# Side-chain swaps in a minibinder for a Maribacter immunity protein

The target is an immunity protein, or possibly one domain of it, from a contact-dependent growth inhibition system in Maribacter. Its binding site spans helices, strands and loops, with many lysines around a few hydrophobic side chains. The binder is a helical protein of 94 residues.

Target sequence: MKKSIGTYQLGEIIIIHPKKGTESVAVLAEPIYQLNIKESPSKIGSIIRRCIEAYIDGDERYDKEKWKKVNDPLVKLTGLKNSNEFFKNVLNPQVVLINGVIHFCPRENHGIKKGFKKTDYPNIELDYSNATDEDLGNALLKALELSSIK

Starting binder: MDELLEELFQAFLELSDDEGVYLSDDDIDFLWELIYESLSFFAEDDPDNMSFVANLVQNRVDDYAEFSEDEKVAKFLRKLADKLLDYLEKILEK

Structure prediction before any mutation:
């Protein structure tokens, strides 16, 4: 079983949201949580766990019109002009639970045309059933620290 | 669309041969699907669409390659992601 969530840092703001599976990639699902970067790791971790557990299985095929709108809530939340403005300015580690192990994967932001690429840093991996909220929060904060905008 | 899909697919298969990378039937099916989805969602007249397509390509390849047993295939597929996005970027410049 594979579950993923969306995690971003934009300036001093951390954004965390659940995802919904589709025939292709998982997409944003609500609710979207916004936290300050200085929030306690335990609080951050509790939100990570809530989002993982809110993951919605699915295999729906989206048409192009629906795909264009999947990130509209992020743009609205941040008040930015469009999704390109959002994605060119964020850190975006990958966070995925696979077979009881939650992976926090630092990524390099190479801009809107190249996307987010895996770094040379190893993934941060935790046993989900034994991880505390503090462990989860610290793992995300470390993955954000190792992520970059190129 | 159909001509471009086949052209890219054949070009990437030729590249795998040139680099000595053996692709399983599953790898070949994944490659076809990646190109098909990327072209289907790509919109030359909607620059906001490009960040979505780039994220789609990178996420699909990371999901597939991260758990590949063959590191040589994993590296090759990540290289193909870059080449596919380079190609789509060139289309936007036309």
């Amino acid at each position: 079983m594979k579950k993923s969530i969306g995690t971003y840092q934009l300036g001093e703001i951390i954004i965390i949201h659940p995802k919904k599976g589709t025939e292709s990639v998982a997409v944003l699902a609500e609710p979207i949580y916004q936290l300050n970067i200085k929030e306690s790791p335990s609080k951050i971790g509790s939100i990570i766990r809530r989002c993982i557990e809110a993951y919605i299985d699915g295999d729906e095929r989206y048409d192009k019109e629906k795909w264009k709108k999947v990130n509209d809530p992020l743009v609205k939340l941040t008040g930015l002009k469009n999704s390109n403005e959002f994605f060119k300015n964020v850190l975006n580690p990958q966070v995925v639970l696979i077979n009881g192990v939650i992976h926090f994967c630092p990524r390099e932001n190479h801009g809107i045309k190249k996307g987010f690429k895996k770094t040379d840093y190893p993934n941060i991996e935790l046993d989900y059933s034994n991880a505390t909220d503090e462990d989860l929060g610290n793992a995300l904060l470390k993955a954000l620290e190792l992520s970059s905008i190129k | 669309m159909d001509e471009l899909l086949e052209e890219l697919f054949q070009a990437f298969l030729e590249l795998s041969d040139d680099e000595g990378v053996y692709l399983s039937d599953d790898d070949i099916d994944f490659l076809w699907e990646l190109i098909y989805e990327s072209l289907s969602f790509f919109a030359e007249d909607d620059p906001d669409n490009m960040s979505f397509v780039a994220n789609l390509v990178q996420n699909r390849v990371d999901d597939y390659a991260e758990f590949s047993e063959d590191e040589k295939v994993a590296k090759f597929l990540r290289k193909l992601a870059d080449k596919l996005l380079d190609y789509l970027e060139k289309i936007l410049e036309k």

Plausible as they may seem, all structures and binding effects here are computed, not measured. Each mutant is built on the baseline, the best design so far, and compared with it. Swaps are always in the binder, and residues belong to the binder unless called the target's.

## F52R/L85M/E89L

F52, in helix 3, rests against target W67 and V70. In helix 4, L85 lies on target K114, and E89 forms salt bridges with target K113 and K114. Does F52R/L85M/E89L make this a weaker binder?

Yes, it is predicted to be far weaker, with no reliable bound structure. Putting charge on a hydrophobic patch and removing an acid beside two lysines could both contribute.

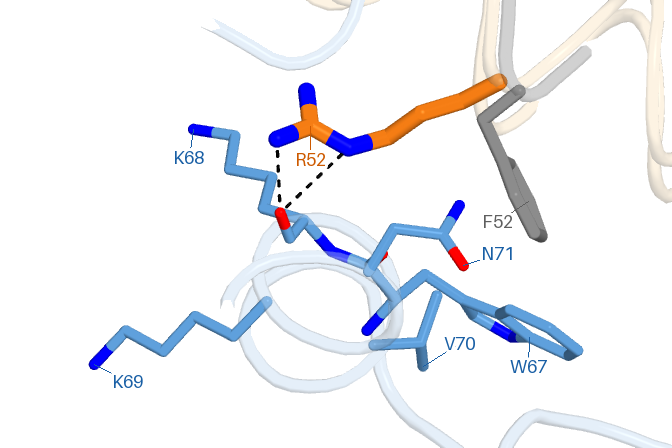
F52R near target W67 and V70, with the old side chain gray, the new one orange and target residues blue. Throughout, dashed lines are the polar contacts of just the one model drawn; the text follows the consensus of the predictions, so the two can differ.

## E37T/S51L

E37, in helix 2, hydrogen-bonds to target S24. S51, in helix 3, hydrogen-bonds to target N84 and nestles against target F87 and I112. How does E37T/S51L affect the favourability of binding?

It goes down in the prediction, and the binder's placement becomes uncertain. Leucine may crowd the space serine fills, and threonine may be too short to reach target S24.

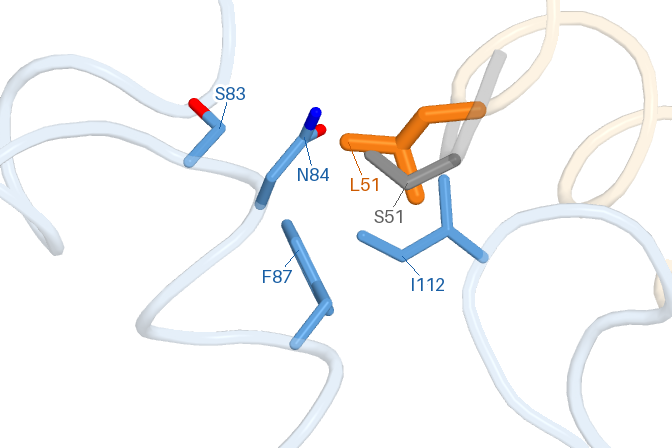
S51L beside target N84, F87 and I112.

## F52Y/Q58N/E66D

Along helix 3, F52 touches target W67 and V70, Q58 hydrogen-bonds to the backbone of target K114, and E66 pairs with target K118 and N123. How does F52Y/Q58N/E66D alter the interaction?

The modelled interaction is diminished, and no dependable arrangement emerges. These swaps look conservative, but two shorten polar side chains, perhaps leaving their partners out of reach.

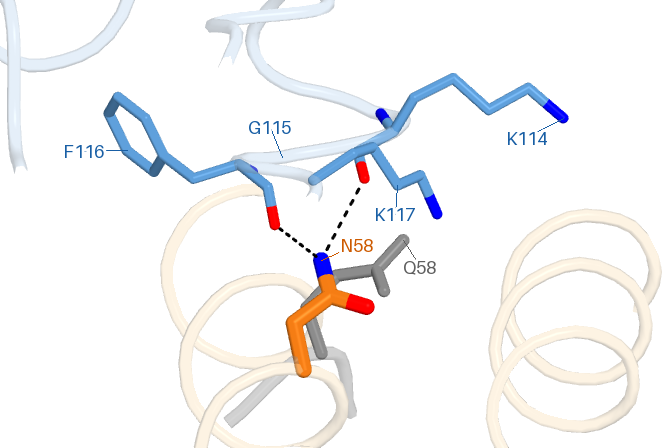
Q58N beside target K114, G115 and F116.

## F41L/Y87E

F41, in helix 2, leans on target W67, while Y87, in helix 4, has no lasting target contact. If F41L/Y87E were made, would binding suffer?

No, predicted binding actually improves, and this mutant becomes the baseline. L41 still meets target W67, E87 stays off the interface, and E89 loses its salt bridge to target K114. The contacts do not explain the gain, though extra negative charge may suit this lysine-rich site.

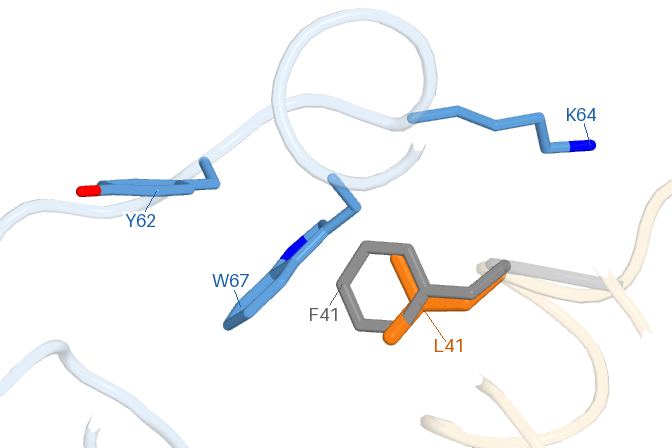
F41L near target K64 and W67.

## E37R/R60P

E37 hydrogen-bonds to target S24, and R60, in helix 3, lies against target V25. True or false: with E37R/R60P, the binder no longer binds as well as the baseline.

True, it is expected to bind less well. Both new residues touch the same partners, but the hydrogen bond at 37 is gone. S51 gains contacts, while D46 loses a salt bridge to target K68 and D48 a hydrogen bond to target N84. Proline probably also strains the helix.

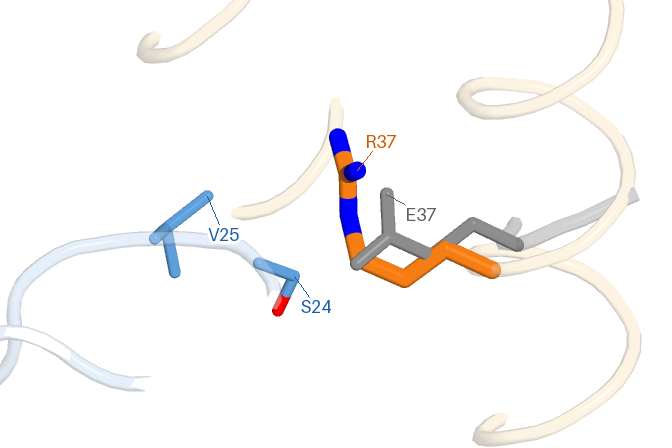
E37R near target S24 and V25.

## L41I/Q58E

L41 sits on target W67. Q58 bonds to the backbone of target K114 and touches target F116. Does L41I/Q58E weaken binding?

Yes, greatly, according to the prediction, which yields no trustworthy complex. Glutamate lacks glutamine's hydrogen-bond donor, which a backbone carbonyl would need, and isoleucine's branching may fit the tryptophan poorly.

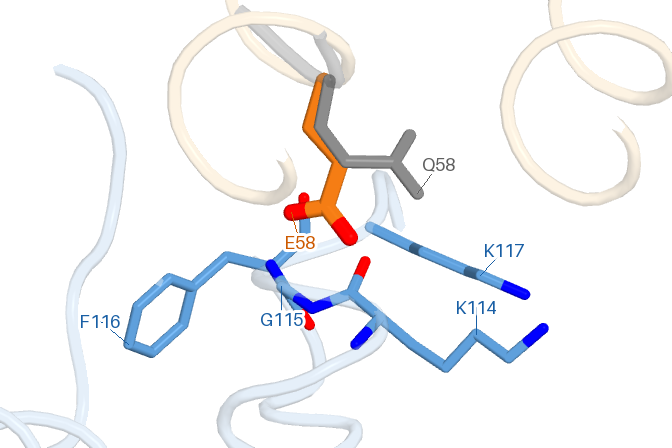
Q58E near target K114 and F116, with the mutant overlaid on the earlier design's pose.

## D48E/M50S/E66Q

D48, in the loop before helix 3, touches target N82 and hydrogen-bonds to target N84. M50 rests on target K113, and E66 now only grazes target N123. What does D48E/M50S/E66Q do to the favourability of binding?

It goes up in the model, and all three swaps are kept. E48 makes a backbone hydrogen bond to target N84, S50 brushes target N84 and I112, and Q66 bonds to target Q94 and touches target I98. N49 and S51 gain bonds to target S83 and N84, respectively, although the D46 salt bridge and S51's backbone bond to target I112 disappear. A better-seated loop may account for the gain.

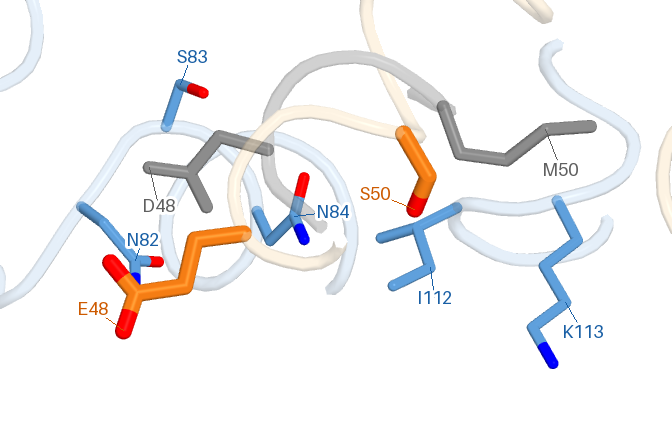
D48E/M50S near target N82, S83, N84, I112 and K113.

## E44Y/N59E

The loop residue E44 scarcely reaches target K64, while N59, in helix 3, hydrogen-bonds to target R107. How does E44Y/N59E change the interaction?

The predicted interaction is enhanced, giving a new baseline. E59 forms salt bridges with target K19 and R107 and touches target V25, and R60 gains contact with target S24. Y44 finds no steady partner, so the acid between two positive charges is the likelier cause, though it is not tested alone.

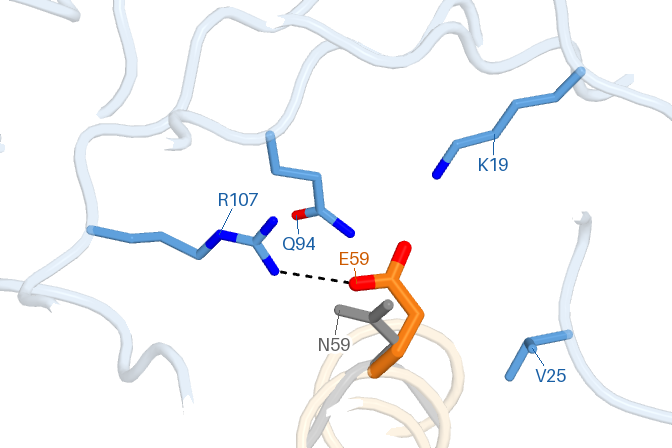
N59E among target K19, V25 and R107.

## L56V/R78N

L56, in helix 3, lightly brushes target S24 and V25, and R78, in helix 4, lies against target K118. Would binding suffer with L56V/R78N?

Yes, modelled binding suffers. V56 settles on target V25, but N78 leaves target K118, which D62 now touches, and R60 loses a hydrogen bond to target S24. Those losses may outweigh the added packing.

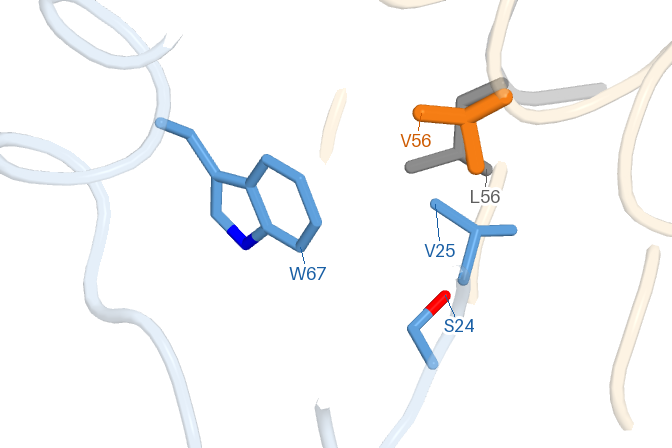
L56V near target S24, V25 and W67.

## P47V/R60H/D63G

The loop residue P47 makes a backbone hydrogen bond to target N84. R60 contacts target S24 and V25, and D63, in helix 3, forms a salt bridge with target K2. True or false: P47V/R60H/D63G binds less well than the baseline.

True, and by a large predicted margin. V47 and H60 keep most of the old contacts, but G63 hardly reaches target K2. E37 and N49 lose hydrogen bonds and E48 loses contact with target N82, though S51 regains its bond to target I112. Glycine plausibly costs both a charge pair and helix stability.

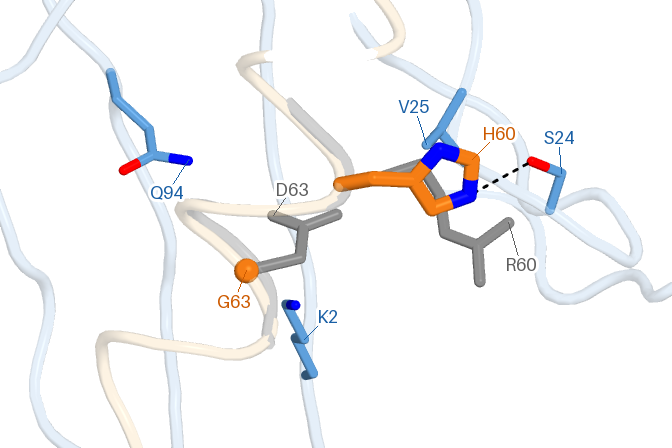
R60H/D63G near target K2, S24 and V25.

## F42A/L85K/E89D

The loop residue F42 has no steady target contact in this baseline. L85 lies on target K114, and E89 pairs with target K113. Does F42A/L85K/E89D make a weaker binder?

Yes, a much weaker one in the prediction, with no convincing placement on the target. K85 would put positive charge beside target K114, and A42 might deprive the binder of internal packing.

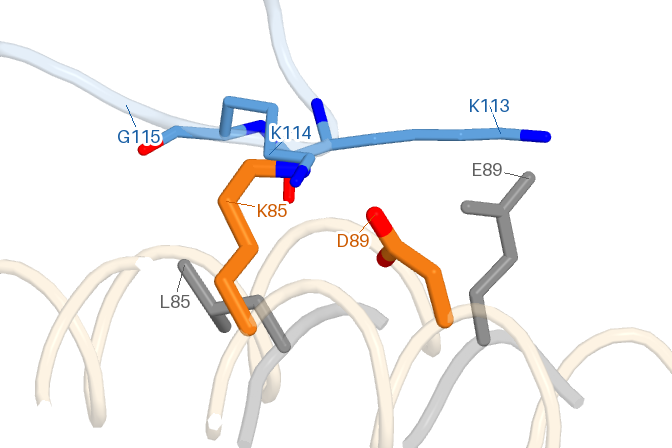
L85K/E89D near target K113 and K114, with the mutant overlaid on the earlier design's pose.

## R78K/D86A

R78 touches target K118, and D86, also in helix 4, forms a salt bridge with target K114. How is the favourability of binding affected by R78K/D86A?

It is computed to go down. Neither new residue holds a target contact, and R60 slips off target S24. Fresh contacts from L56 to target V25 and D62 to target K118 apparently cannot make up for the missing salt bridge and arginine contact.

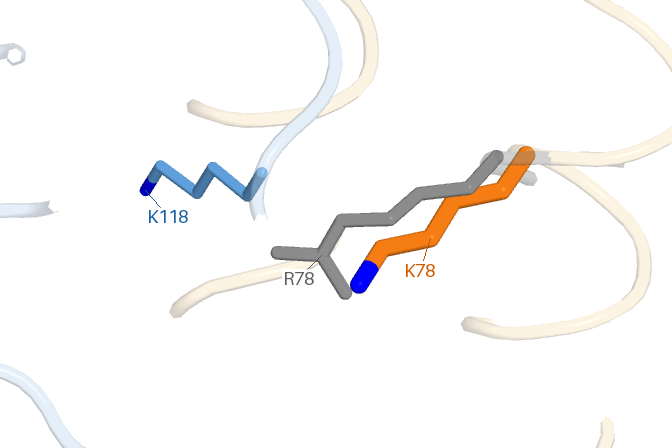
R78K beside target K118.

## Q58S/R78L

Q58 bonds to the backbone of target K114 and touches target G115, while R78 rests on target K118. What does Q58S/R78L do to the interaction?

The predicted interaction is greatly diminished, leaving the bound structure unresolved. Serine is probably too short for glutamine's bond. Every mutant that replaces Q58 or R78 loses, although always with another swap present.

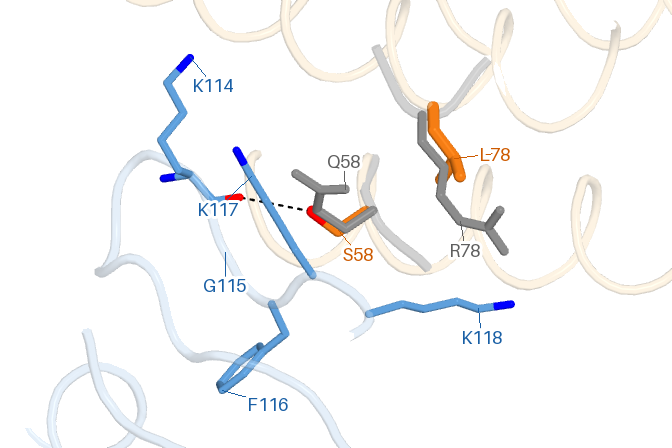
Q58S/R78L along target K114 to K118.

## F52M/D62Q/D63Q

F52 sits on target W67. D62, in helix 3, just skims target Q94, R107 and F116, and D63 pairs with target K2. If F52M/D62Q/D63Q were made, would binding suffer?

Yes, it is expected to suffer badly, and no credible complex appears. Two acids vanish from a positively charged site, and methionine may not reproduce phenylalanine's flat nonpolar face.

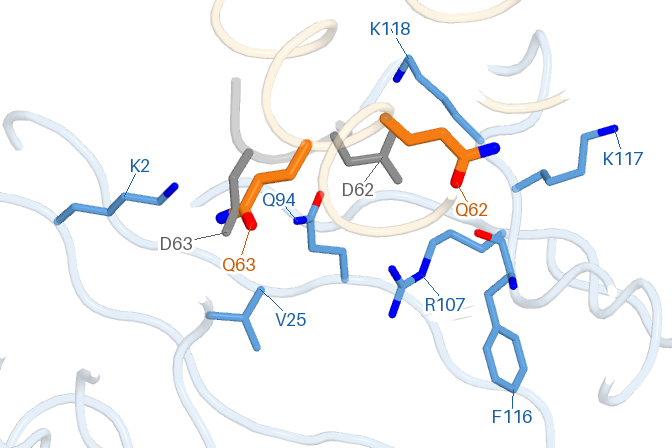
D62Q/D63Q near target K2, Q94 and R107, with the mutant overlaid on the earlier design's pose.

## E37Y/L41S

In helix 2, E37 hydrogen-bonds to target S24 and L41 rests on target W67. True or false: E37Y/L41S no longer binds as well as the baseline.

True, predicted binding is poorer. Y37 instead touches and hydrogen-bonds to target E23, S41 has no stable partner, and R60 loses contact with target S24. Serine is likely too small and polar to cover the tryptophan.

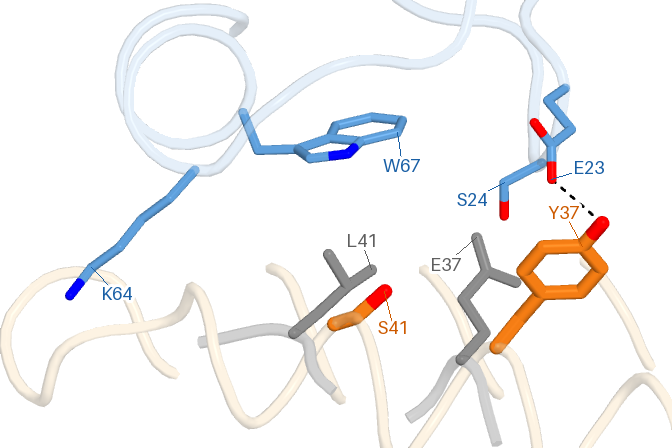
E37Y/L41S near target E23, S24 and W67.

## F42M/E89D

F42 makes no lasting target contact, while E89 touches target K113 and forms a salt bridge with it. Does F42M/E89D make this a weaker binder?

No, a stronger one by prediction, and it becomes the baseline. D89 keeps the salt bridge, M42 stays off the target, L56 gains contact with target V25, and R60 loses its bond to target S24. These shifts do not clearly explain the gain. They do show that E89D can be tolerated, pointing to F42A or L85K in the earlier loss.

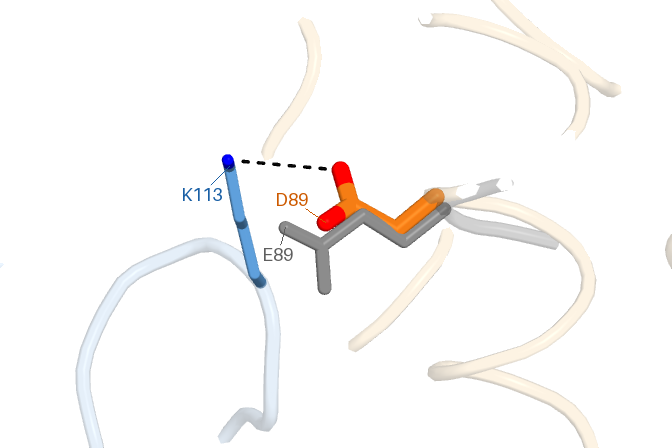
E89D beside target K113.

## E48D/R60F

E48 touches target N82 and makes backbone hydrogen bonds with target N84, while R60 lies on target V25. How does E48D/R60F affect the favourability of binding?

It falls sharply in the model. D48 bonds to target N82 instead of N84, and F60 touches target S24 and V25. E37 and N49 lose hydrogen bonds to target S24 and S83, and L41 loses contact with target K64. Disturbing the loop's bond network is a plausible cause, but R60F may share the blame.

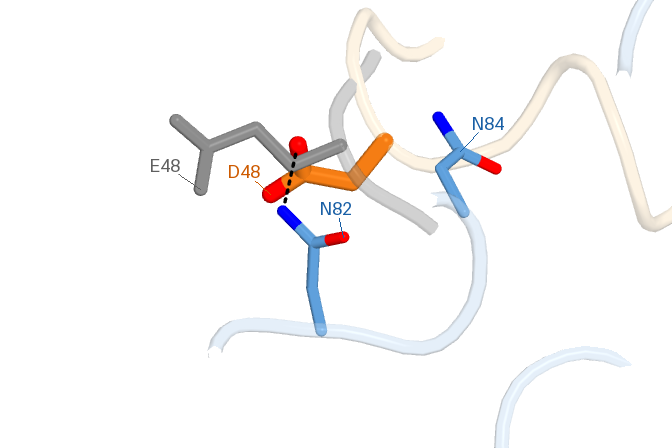
E48D near target N82 and N84.

## The resulting design

The best design carries F41L/F42M/E44Y/D48E/M50S/N59E/E66Q/Y87E/E89D. It is predicted to bind far better than the start, with a confidently modelled interface.

Final binder: MDELLEELFQAFLELSDDEGVYLSDDDIDFLWELIYESLSLMAYDDPENSSFVANLVQERVDDYAQFSEDEKVAKFLRKLADKLLDELDKILEK

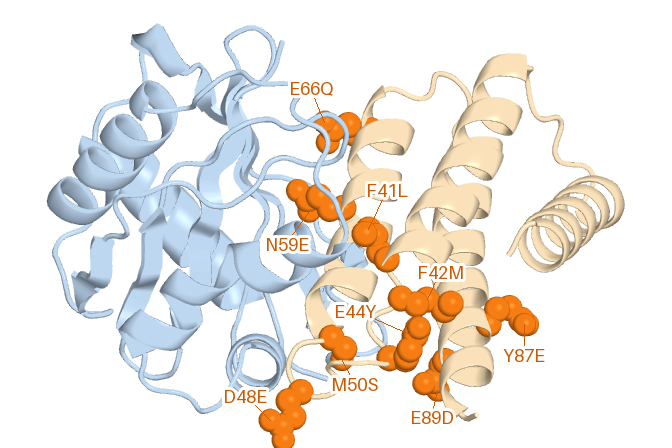
The whole complex, with the target pale blue, the binder pale orange and side chains changed from the start as orange spheres.

## What does this target want from a binder?

The predictions favor acids facing the target's positive charges: E59 at target K19 and R107, D63 at target K2, D45 at target K68, and D82, D86 and D89 at target K117, K114 and K113. They also favor nonpolar cover for target W67 from L41, F52 and L56, with F67 on target I98 and L85 on target K114.

Polar contacts complete the modelled interface. Residues 47 to 51 hydrogen-bond to target S83 and N84, often through backbone, with small serines at 50 and 51. Q58 reaches the backbone of target K114, and E37 reaches target S24.

The predictions argue against removing paired acids, placing lysine at 85, enlarging S51, putting proline or glycine in helix 3, or replacing F52, Q58, R60 or R78, even with similar residues. Since every mutant combines swaps, each of these single-position preferences remains an inference.